The target is a type II toxin-antitoxin system RelE/ParE family toxin from Cytophagales, or possibly one domain of it.

Target sequence: MTDIYFSQEAEQQLEEIVNYLSENWSEQVKINFLALLADKLQLIVQMPEMYRRSEKREGLRECVLNRQTVLYYKTTPDSIEVVALLSARRGPDE

Starting nanobody, numbered sequentially along the chain: QVQLQESGGGLVQAGGSLRLSCAASGSIYLIAQVGWYRQAPGKQREFVAISLGVFTDYAGSVKGRFTISRDNAKNTVYLQMNSLEPEDTAVYYCNVYFNGIDYWGQGTQVTVSA

Predicted complex (target, then binder):
Amino acid sequence: MTDIYFSQEAEQQLEEIVNYLSENWSEQVKINFLALLADKLQLIVQMPEMYRRSEKREGLRECVLNRQTVLYYKTTPDSIEVVALLSARRGPDE
Amino acid sequence: QVQLQESGGGLVQAGGSLRLSCAASGSIYLIAQVGWYRQAPGKQREFVAISLGVFTDYAGSVKGRFTISRDNAKNTVYLQMNSLEPEDTAVYYCNVYFNGIDYWGQGTQVTVSA
């Protein structure tokens, strides 16, 4: 069974996103976001290399969760680490 | 094809504690989203707690008093409820979200007397 875990950075980023959604939208929007995250993580566990390698973050793959958030992860034979959850709009095109 | 059965409810005095259990008939993946919801008579079902991996979150009214956890080896989700108040009286439902599907248990009654 492949283990999946979050780095300390990713856990903090997820908490910030969840707090933002609860405070500025609703608990239902927060719950929907967590369900989306669960869907993507399950796909990654089943097919760790399905998402493209990141050009911005060497050694990581990136999974677009939605218009607002990109998930960065890396794989080993036995595990998947979610390294970061960052804004999709923070690209160099600002 | 996940079936959920809650247990551990009952009558308890205010200030007391209960631990709810939710046994799953299928394997609960580490990345499944698990949660607890509750419904008091005449009210809508409301969010209590959610867990995805090591990440957990709670409704404001229960934060600091309730703790969600899971034991994947036993295929079981828990809700530890401390410092119970009469307002916590409700039927408590276990939820698992996996592969696009919500699975719900049948509920267990928690009654907190003054």
């Amino acid at each position: 069974m492949t283990d999946i875990y979050f780095s300390q950075e990713a856990e903090q980023q997820l908490e910030e996103i969840v707090n933002y959604l609860s405070e500025n939208w609703s608990e239902q929007v927060k719950i929907n976001f967590l369900a989306l995250l669960a869907d993507k993580l399950q796909l990654i566990v089943q097919m760790p290399e399905m998402y493209r390698r990141s050009e911005k973050r060497e050694g990581l793959r990136e999974c677009v969760l939605n218009r607002q958030t990109v998930l960065y992860y890396k794989t080993t034979p036995d595990s998947i680490e979610v390294v970061a959850l960052l804004s999709a709009r923070r690209g160099p095109d600002e | 094809q996940v079936q959920l059965q809650e247990s551990g409810g009952g009558l308890v005095q205010a200030g007391g504690s209960l631990r709810l259990s939710c046994a799953a008939s299928g394997s609960i993946y580490l990345i499944a989203q698990v949660g607890w919801y509750r419904q008091a008579p005449g009210k809508q079902r409301e969010f209590v707690a959610i867990s995805l991996g090591v990440f957990t979150d709670y409704a404001g009214s229960v934060k600091g008093r309730f703790t969600i956890s899971r034991d994947n080896a036993k295929n079981t989700v828990y809700l530890q409820m401390n410092s119970l108040e009469p307002e916590d009286t409700a039927v408590y439902y276990c939820n698992v979200y996996f592969n696009g599907i919500d699975y719900w248990g049948q509920g267990t009654q928690v009654t907190v007397s003054a």

All structures and changes in binding described here come from computation, not measurement.

## Trial 1: Phe55Leu/Tyr97Asp

In the starting binder, Phe55 of CDR2 rests against the target's helical Leu14, Glu15, Val18 and Leu34, while Tyr97 of CDR3 lies on Ala35 and hydrogen-bonds to Asp39. The predicted effect of Phe55Leu/Tyr97Asp is to weaken binding greatly. The variant cannot be placed reliably on the target. Leucine may cover less of the hydrophobic patch, and aspartate would bring negative charge close to Asp39.

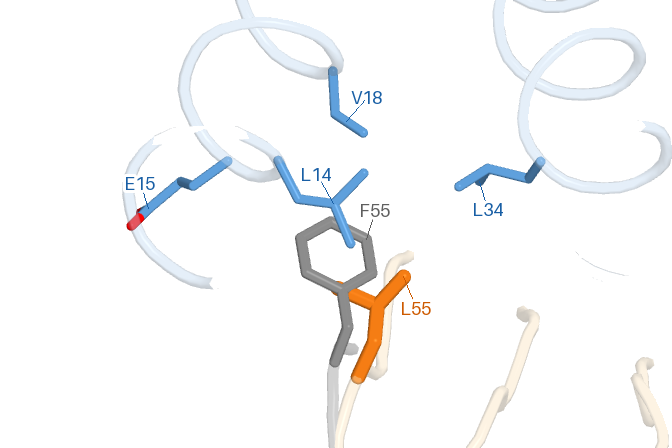
Phe55Leu beside target Leu14, Glu15, Val18 and Leu34, with the old side chain gray, the new one orange and target residues blue. Throughout, dashed lines are the polar contacts of just the one model drawn; only those that persist from model to model count as bonds in the text.

## Trial 2: Ile50Tyr/Tyr97Asn

The binder's Ile50, in CDR2, touches target Leu34, and Tyr97 spans target Ala35 and Asp39. With Ile50Tyr/Tyr97Asn, predicted affinity falls sharply, and no dependable complex emerges. Asparagine can donate a hydrogen bond but lacks the ring's reach and surface, while tyrosine at 50 may crowd Leu34.

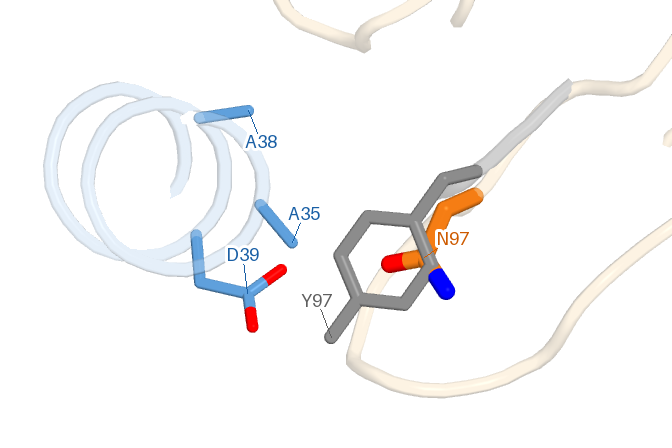
Tyr97Asn with target Ala35, Ala38 and Asp39.

## Trial 3: Leu30Phe/Leu52Asp/Phe55Tyr

Leu30 in the binder's CDR1 contacts target Ile4, Leu52 in CDR2 sits against Leu37 and Ala38, and Phe55 covers the patch around Leu14. The modelled interaction with the Leu30Phe/Leu52Asp/Phe55Tyr variant suffers badly, leaving its orientation uncertain. Burying aspartate against nonpolar side chains is a plausible cost, although either new ring could contribute.

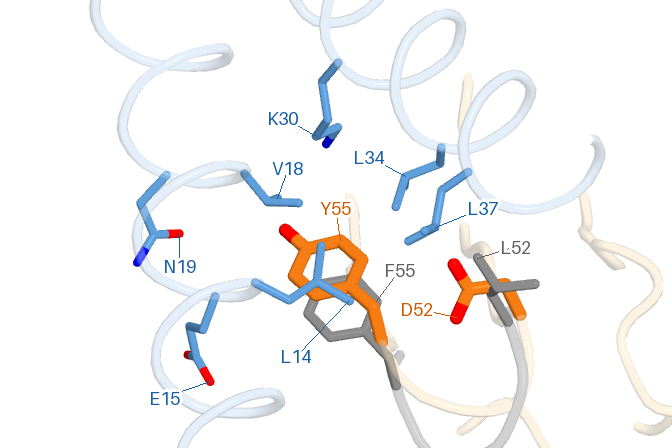
Phe55Tyr and Leu52Asp laid onto the earlier design's pose, near target Leu14, Val18, Leu34 and Leu37.

## Trial 4: Tyr29Phe/Asp57Phe/Ala59Ser

The binder's Tyr29, in CDR1, touches target Met1; in CDR2, Asp57 forms a salt bridge with Lys30 and Ala59 grazes Glu27. Tyr29Phe/Asp57Phe/Ala59Ser is predicted to impair binding severely, and no trustworthy arrangement is found. The most drastic substitution, and so the likeliest cause, replaces the charged partner of Lys30 with a bulky ring.

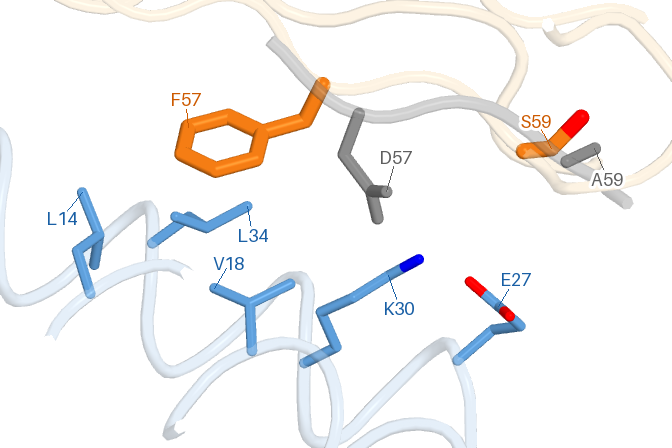
Asp57Phe and Ala59Ser near target Glu27, Lys30 and Leu34.

## Trial 5: Leu52Gly/Phe55Arg

Binder residues Leu52 and Phe55 together cover a hydrophobic stretch of the target, from Leu37 and Ala38 to Leu14 and Val18. According to the prediction, the Leu52Gly/Phe55Arg variant binds far worse than the working design, still the starting sequence. Its placement is unresolved. Glycine presumably leaves a cavity, and arginine puts charge on a largely nonpolar surface.

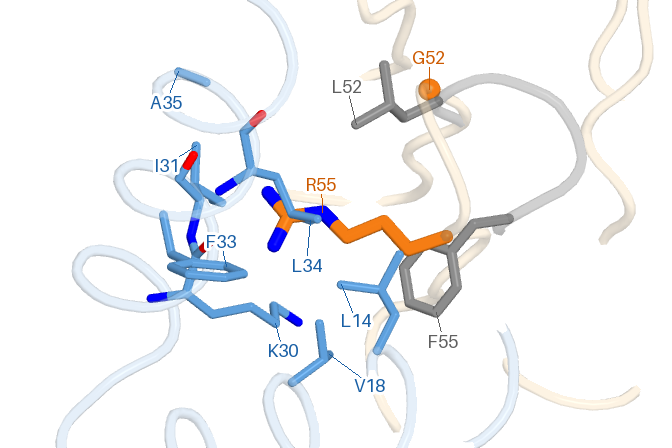
Phe55Arg and Leu52Gly laid onto the earlier design's pose, near target Leu14, Val18 and Leu34.

## Trial 6: Ile31Thr/Val54Gln

The binder's Ile31, in CDR1, contacts target Ile4, Leu41, Gln42 and Val45, and Val54 in CDR2 touches Glu11. Ile31Thr/Val54Gln brings a large predicted gain in affinity and becomes the working design.

Thr31 gives up Val45 but keeps the other neighbours and hydrogen-bonds to Gln42, while binder Asn99 loses its backbone bond to that residue. Gln54 reaches the target's strand at Tyr5 and Phe6, hydrogen-bonding to the Phe6 backbone and to Glu11. The framework also gains contacts, Tyr37 with target Ile31 and Phe47 with Lys30. Both substitutions seem to supply polar partners where aliphatic side chains offered none, though their shares cannot be separated.

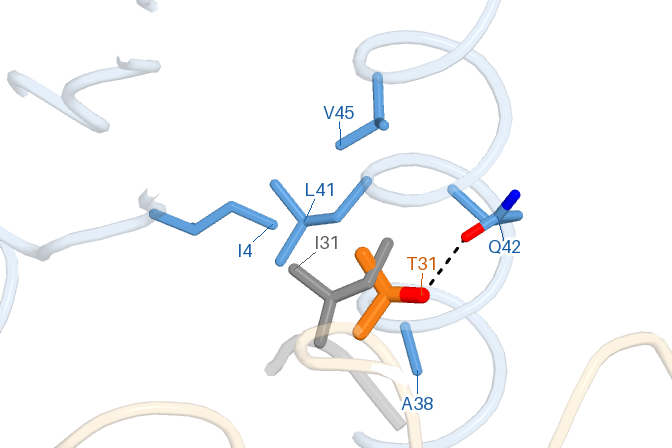
Ile31Thr with target Ile4, Leu41, Gln42 and Val45.

## Trial 7: Gln33Lys/Leu52Gly/Phe98Ile

Gln33 in the binder's CDR1 touches target Leu34 and hydrogen-bonds to the Ala35 backbone. Leu52 now reaches Leu41 as well as Leu37 and Ala38, and Phe98 in CDR3 lies on Gln42. Gln33Lys/Leu52Gly/Phe98Ile weakens computed binding markedly, with no credible docking. Removing the Leu52 side chain again coincides with collapse, but lysine may also be ill suited beside Leu34.

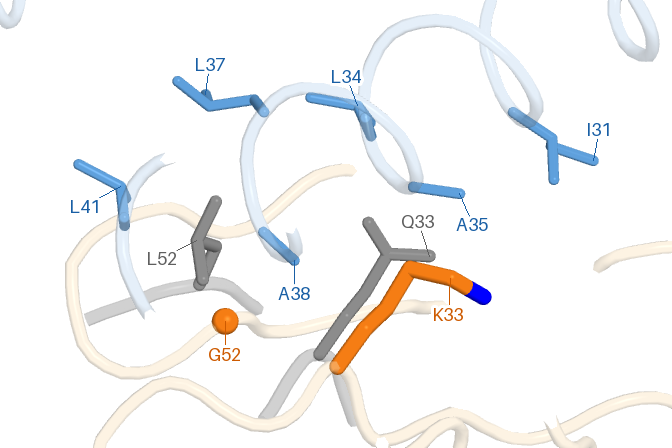
Gln33Lys and Leu52Gly near target Leu34, Ala35, Leu37, Ala38 and Leu41.

## Trial 8: Leu30Val/Asn99Pro

The binder's Leu30 now lies against target Asp3, and Asn99 in CDR3 only brushes Asp39. With Leu30Val/Asn99Pro, predicted affinity falls. Val30 and binder Tyr29 contact target Met1, and Pro99 meets Asp39 and Gln42. These contacts do not explain the loss; proline may constrain the loop unfavourably.

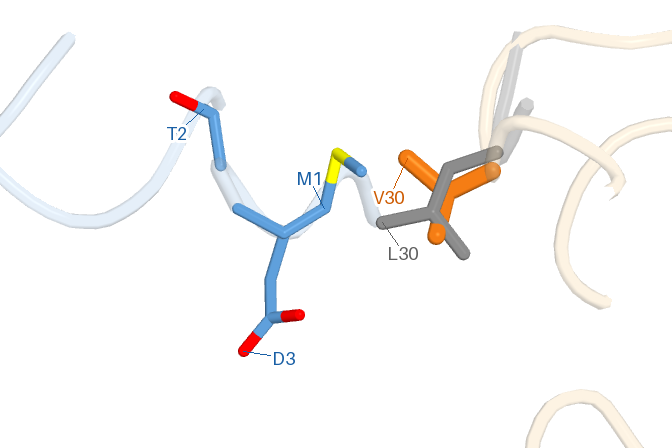
Leu30Val with target Met1, Thr2 and Asp3.

## Trial 9: Thr31Ala/Leu52Asp/Phe55Ile

The binder's Thr31 hydrogen-bonds to target Gln42, while Leu52 and Phe55 cover the nonpolar surfaces around Leu37 and Leu14. The predicted interaction suffers heavily under Thr31Ala/Leu52Asp/Phe55Ile, and the binder finds no reliable position. Losing a hydroxyl, burying a charge and removing a ring could each contribute.

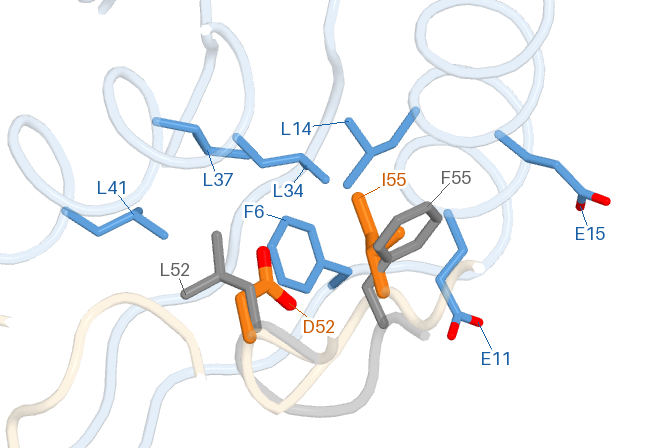
Phe55Ile and Leu52Asp laid onto the earlier design's pose, near target Phe6, Leu14, Leu34, Leu37 and Leu41.

## Trial 10: Ala59Leu/Gly100Thr

Binder Ala59 and the CDR3 residue Gly100 make only glancing contact with target Glu27 and Asp39, respectively. Ala59Leu/Gly100Thr is predicted to make little difference to binding and is not retained. Leu59 has no stable partner, and Thr100 remains marginal. Elsewhere, Phe55 gains target Phe6, and the hydrogen bond to Gln42 passes from Thr31 to the Asn99 backbone. Both substituted positions appear peripheral enough to tolerate larger side chains.

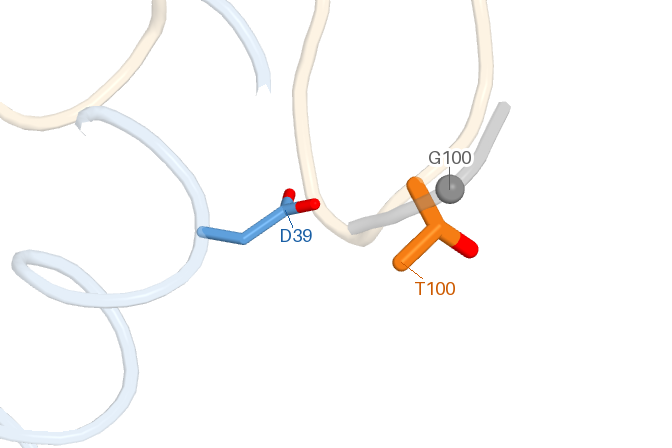
Gly100Thr with target Asp39.

## Trial 11: Leu30Ala/Gln33Leu

The binder's Leu30 touches target Asp3, and Gln33 lies on Leu34 while bonding to the Ala35 backbone. According to the prediction, the Leu30Ala/Gln33Leu variant binds better than the working design, which it replaces.

Ala30 contacts target Ile4, Leu33 settles against Leu34 and Ala35, and Leu52 gains Phe6. Nonpolar packing on this helix may be worth more than the surrendered hydrogen bond, and the smaller residue at 30 may also ease the fit against the strand.

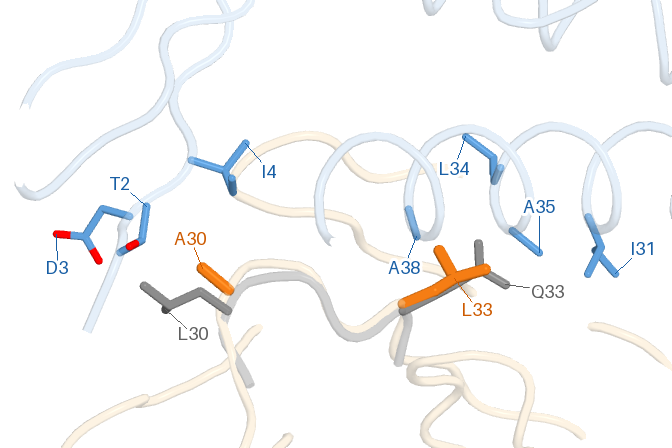
Gln33Leu and Leu30Ala near target Asp3, Ile4, Leu34 and Ala35.

## Trial 12: Thr56Ile/Asn99Asp/Gly100Lys

Thr56 in the binder's CDR2 has no steady partner, Asn99 skims target Asp39, Gln42 and Gln46, and Gly100 grazes Asp39. Thr56Ile/Asn99Asp/Gly100Lys shows essentially no change in predicted affinity and is set aside. Lys100 forms a salt bridge with Asp39, while Ile56 and Asp99 make no lasting contact. Leu52 picks up target Leu41, and Asp57 loses its packing against Lys30. The new ion pair may be worth little, or the added acid beside it may offset the benefit.

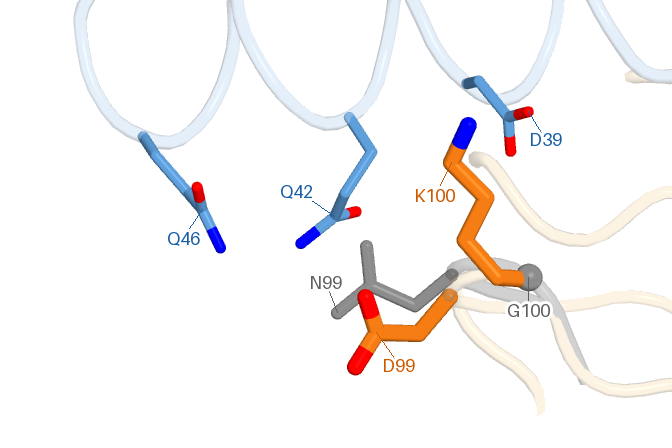
Gly100Lys and Asn99Asp with target Asp39, Gln42 and Gln46.

## Trial 13: Phe98Ile/Asn99Thr

The binder's Phe98 rests on target Gln42, which Asn99 touches only lightly. Phe98Ile/Asn99Thr leaves modelled binding much as it is, so the working design stands. Ile98 disengages, Thr99 takes up contact with Gln42, and Ala30 loses target Ile4. The ring at 98 seems dispensable, at least when its neighbour compensates.

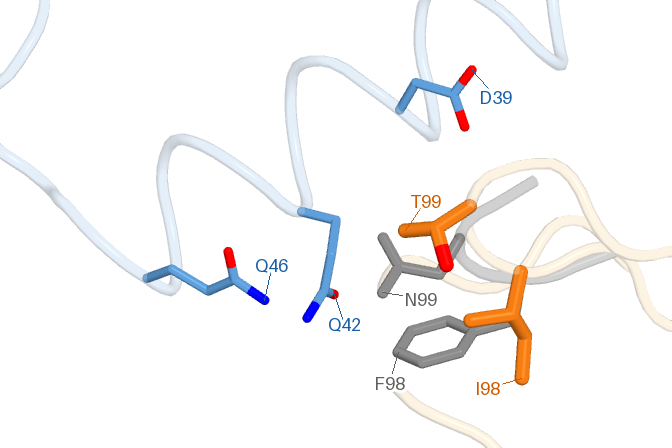
Asn99Thr and Phe98Ile with target Asp39, Gln42 and Gln46.

## Trial 14: Leu33Tyr/Gln54Arg/Tyr97Ile

Binder Leu33 lies on target Leu34 and Ala35, Gln54 bonds to the Phe6 backbone, and Tyr97 bonds to Asp39. With Leu33Tyr/Gln54Arg/Tyr97Ile, computed affinity drops steeply.

The binder shifts on the target. Tyr33 moves to Ala38, Arg54 forms a salt bridge with Glu11, and Ile97 only skims Ala38 and Gln42. Ala30 and Thr31 lose target Ile4, and Thr31 also leaves Leu41. The ion pair apparently cannot make up for the lost hydrogen bonds and displaced CDR1.

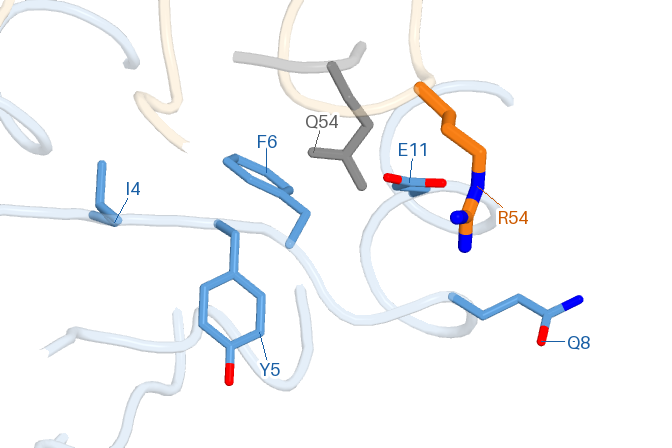
Gln54Arg with target Tyr5, Phe6 and Glu11.

## Trial 15: Tyr29Thr/Gly53Val/Gly100Lys

The binder's Tyr29 now has no stable contact, Gly53 in CDR2 just reaches target Ile4, and Gly100 grazes Asp39. The predicted interaction benefits from Tyr29Thr/Gly53Val/Gly100Lys, and all these substitutions are carried forward.

Val53 nestles against target Ile4 and Phe6, Lys100 pairs with Asp39, and Thr29 stays free. Gln42 now bonds to the backbones of Thr31 and Asn99 in place of the earlier Thr31 bond. Leu52 trades Phe6 for Leu41, and Ala30 leaves Ile4. Since Lys100 brought no net predicted gain in trial 12, valine filling space against the hydrophobic strand is an attractive explanation, although no variant isolates it.

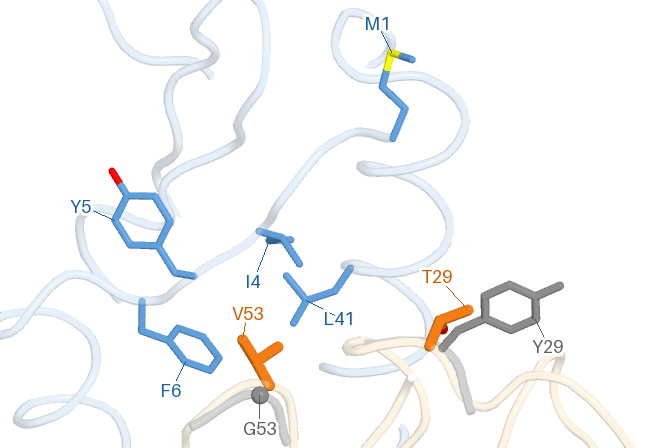
Gly53Val and Tyr29Thr near target Met1, Ile4, Tyr5 and Phe6.

## Trial 16: Leu33Phe/Phe98Tyr

Binder Leu33 contacts target Leu34 and Ala35, and Phe98 contacts Gln42. Leu33Phe/Phe98Tyr is expected to make no appreciable difference to binding and is not adopted. Phe33 extends to target Ile31, which binder Ile50 relinquishes; Tyr98 keeps Gln42, and Val53 gains Tyr5. A ring evidently fits at 33, but it may simply redistribute the packing.

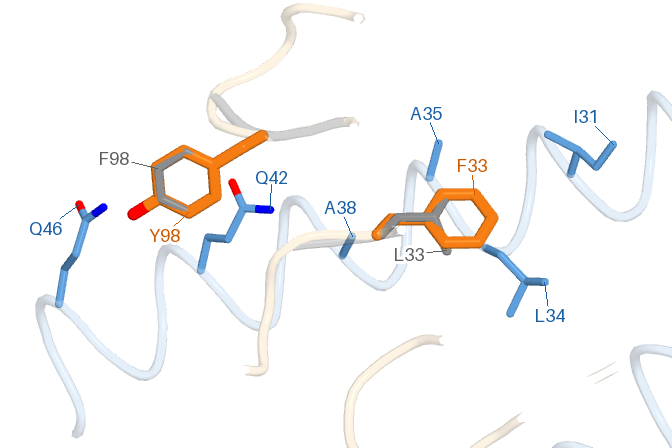
Leu33Phe and Phe98Tyr near target Ile31, Leu34, Ala35 and Gln42.

## Trial 17: Leu52Arg/Tyr97Ser

The binder's Leu52 sits against target Leu37, Ala38 and Leu41, and Tyr97 engages Ala35 and Asp39. According to the prediction, the Leu52Arg/Tyr97Ser variant binds far worse than the working design, with no well-defined complex. Arginine probably suits this nonpolar site no better than aspartate, and serine keeps a hydroxyl without the ring that carries it to Asp39.

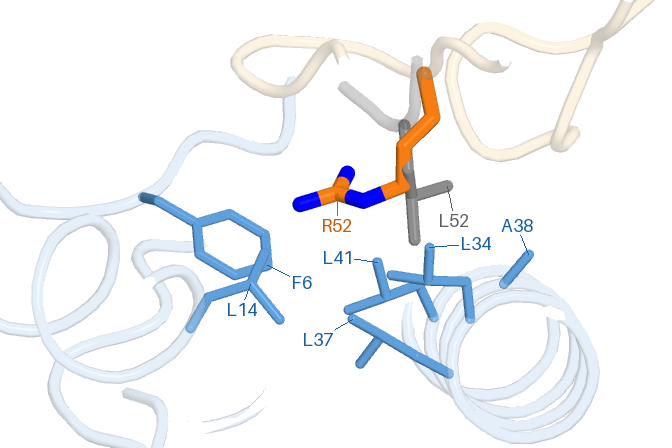
Leu52Arg with target Phe6, Leu37, Ala38 and Leu41.

## Trial 18: Tyr58Asp/Tyr97Trp/Phe98Ser

Tyr58 in the binder's CDR2 brushes target Lys30, Tyr97 lies on Ala35 and bonds to Asp39, and Phe98 touches Gln42. Tyr58Asp/Tyr97Trp/Phe98Ser gives about the same predicted affinity and is not kept.

Trp97 preserves the tyrosine's contacts and adds a hydrogen bond to the Ala35 backbone, while Asp58 and Ser98 make no steady contact. The Lys100 salt bridge and the backbone bonds to Gln42 disappear, though Thr31 regains its earlier bond there. Tryptophan probably serves because, like tyrosine, it combines an aromatic surface with a hydrogen-bond donor.

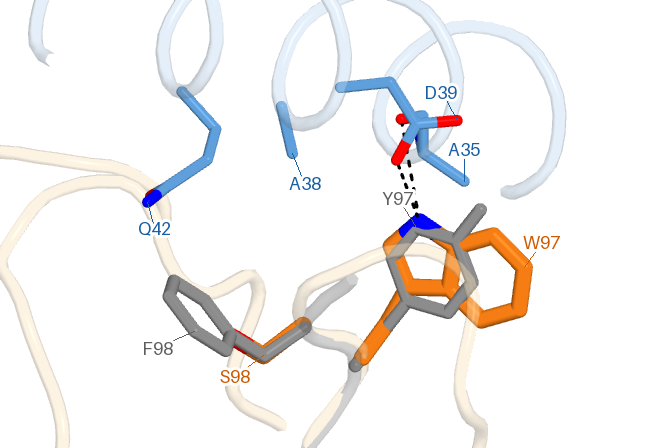
Tyr97Trp and Phe98Ser with target Ala35, Ala38, Asp39 and Gln42.

## The final design and the target's preferences

The best design is that of trial 15, carrying Tyr29Thr/Leu30Ala/Ile31Thr/Gln33Leu/Gly53Val/Val54Gln/Gly100Lys. It is predicted to bind far better than the starting nanobody, through a confidently modelled interface.

Final sequence: QVQLQESGGGLVQAGGSLRLSCAASGSITATALVGWYRQAPGKQREFVAISLVQFTDYAGSVKGRFTISRDNAKNTVYLQMNSLEPEDTAVYYCNVYFNKIDYWGQGTQVTVSA

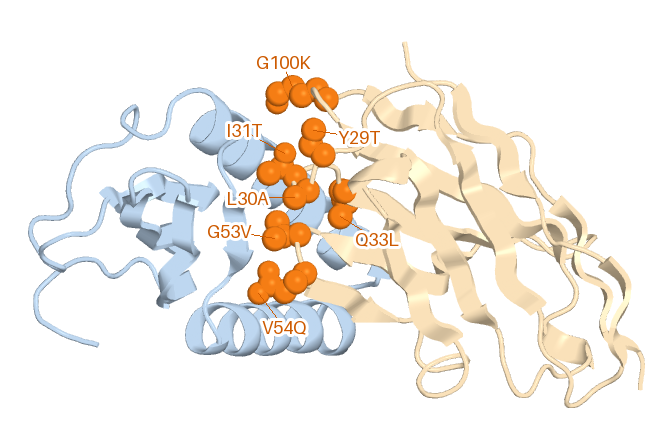
The whole final complex, with the target pale blue, the binder pale orange and side chains that differ from the start as orange spheres.

The predictions favour a hydrophobic centre bordered by polar contacts, although every trial combines substitutions and individual roles remain inferred. At the centre, the binder's Leu52 covers target Leu37, Ala38 and Leu41, and Phe55 covers Phe6, Leu14, Val18 and Leu34. Position 33 suits leucine or phenylalanine against Leu34 and Ala35, and position 53 suits valine against Ile4 and Phe6. Binder Ile50 and the framework's Tyr37 and Phe47 extend this surface over target Ile31.

Around the centre, the favoured binder residues are a small polar threonine at 31 beside target Gln42, glutamine at 54 for the Phe6 backbone and Glu11, and aspartate at 57 opposite Lys30. Position 97 calls for an aromatic hydrogen-bond donor, tyrosine or tryptophan, reaching Asp39. Lys100 can also pair with Asp39 but appears optional, and positions 56, 58, 59 and 98 seem comparatively permissive.

The predictions argue against charge or glycine at 52, nonaromatic residues at 97 and, more tentatively, phenylalanine at 57 and proline at 99. Phe55 is also best retained, though its replacements always accompanied a substitution at 52 or 97. A new salt bridge at the rim is not expected to compensate for disturbing the central packing and the hydrogen bonds around it.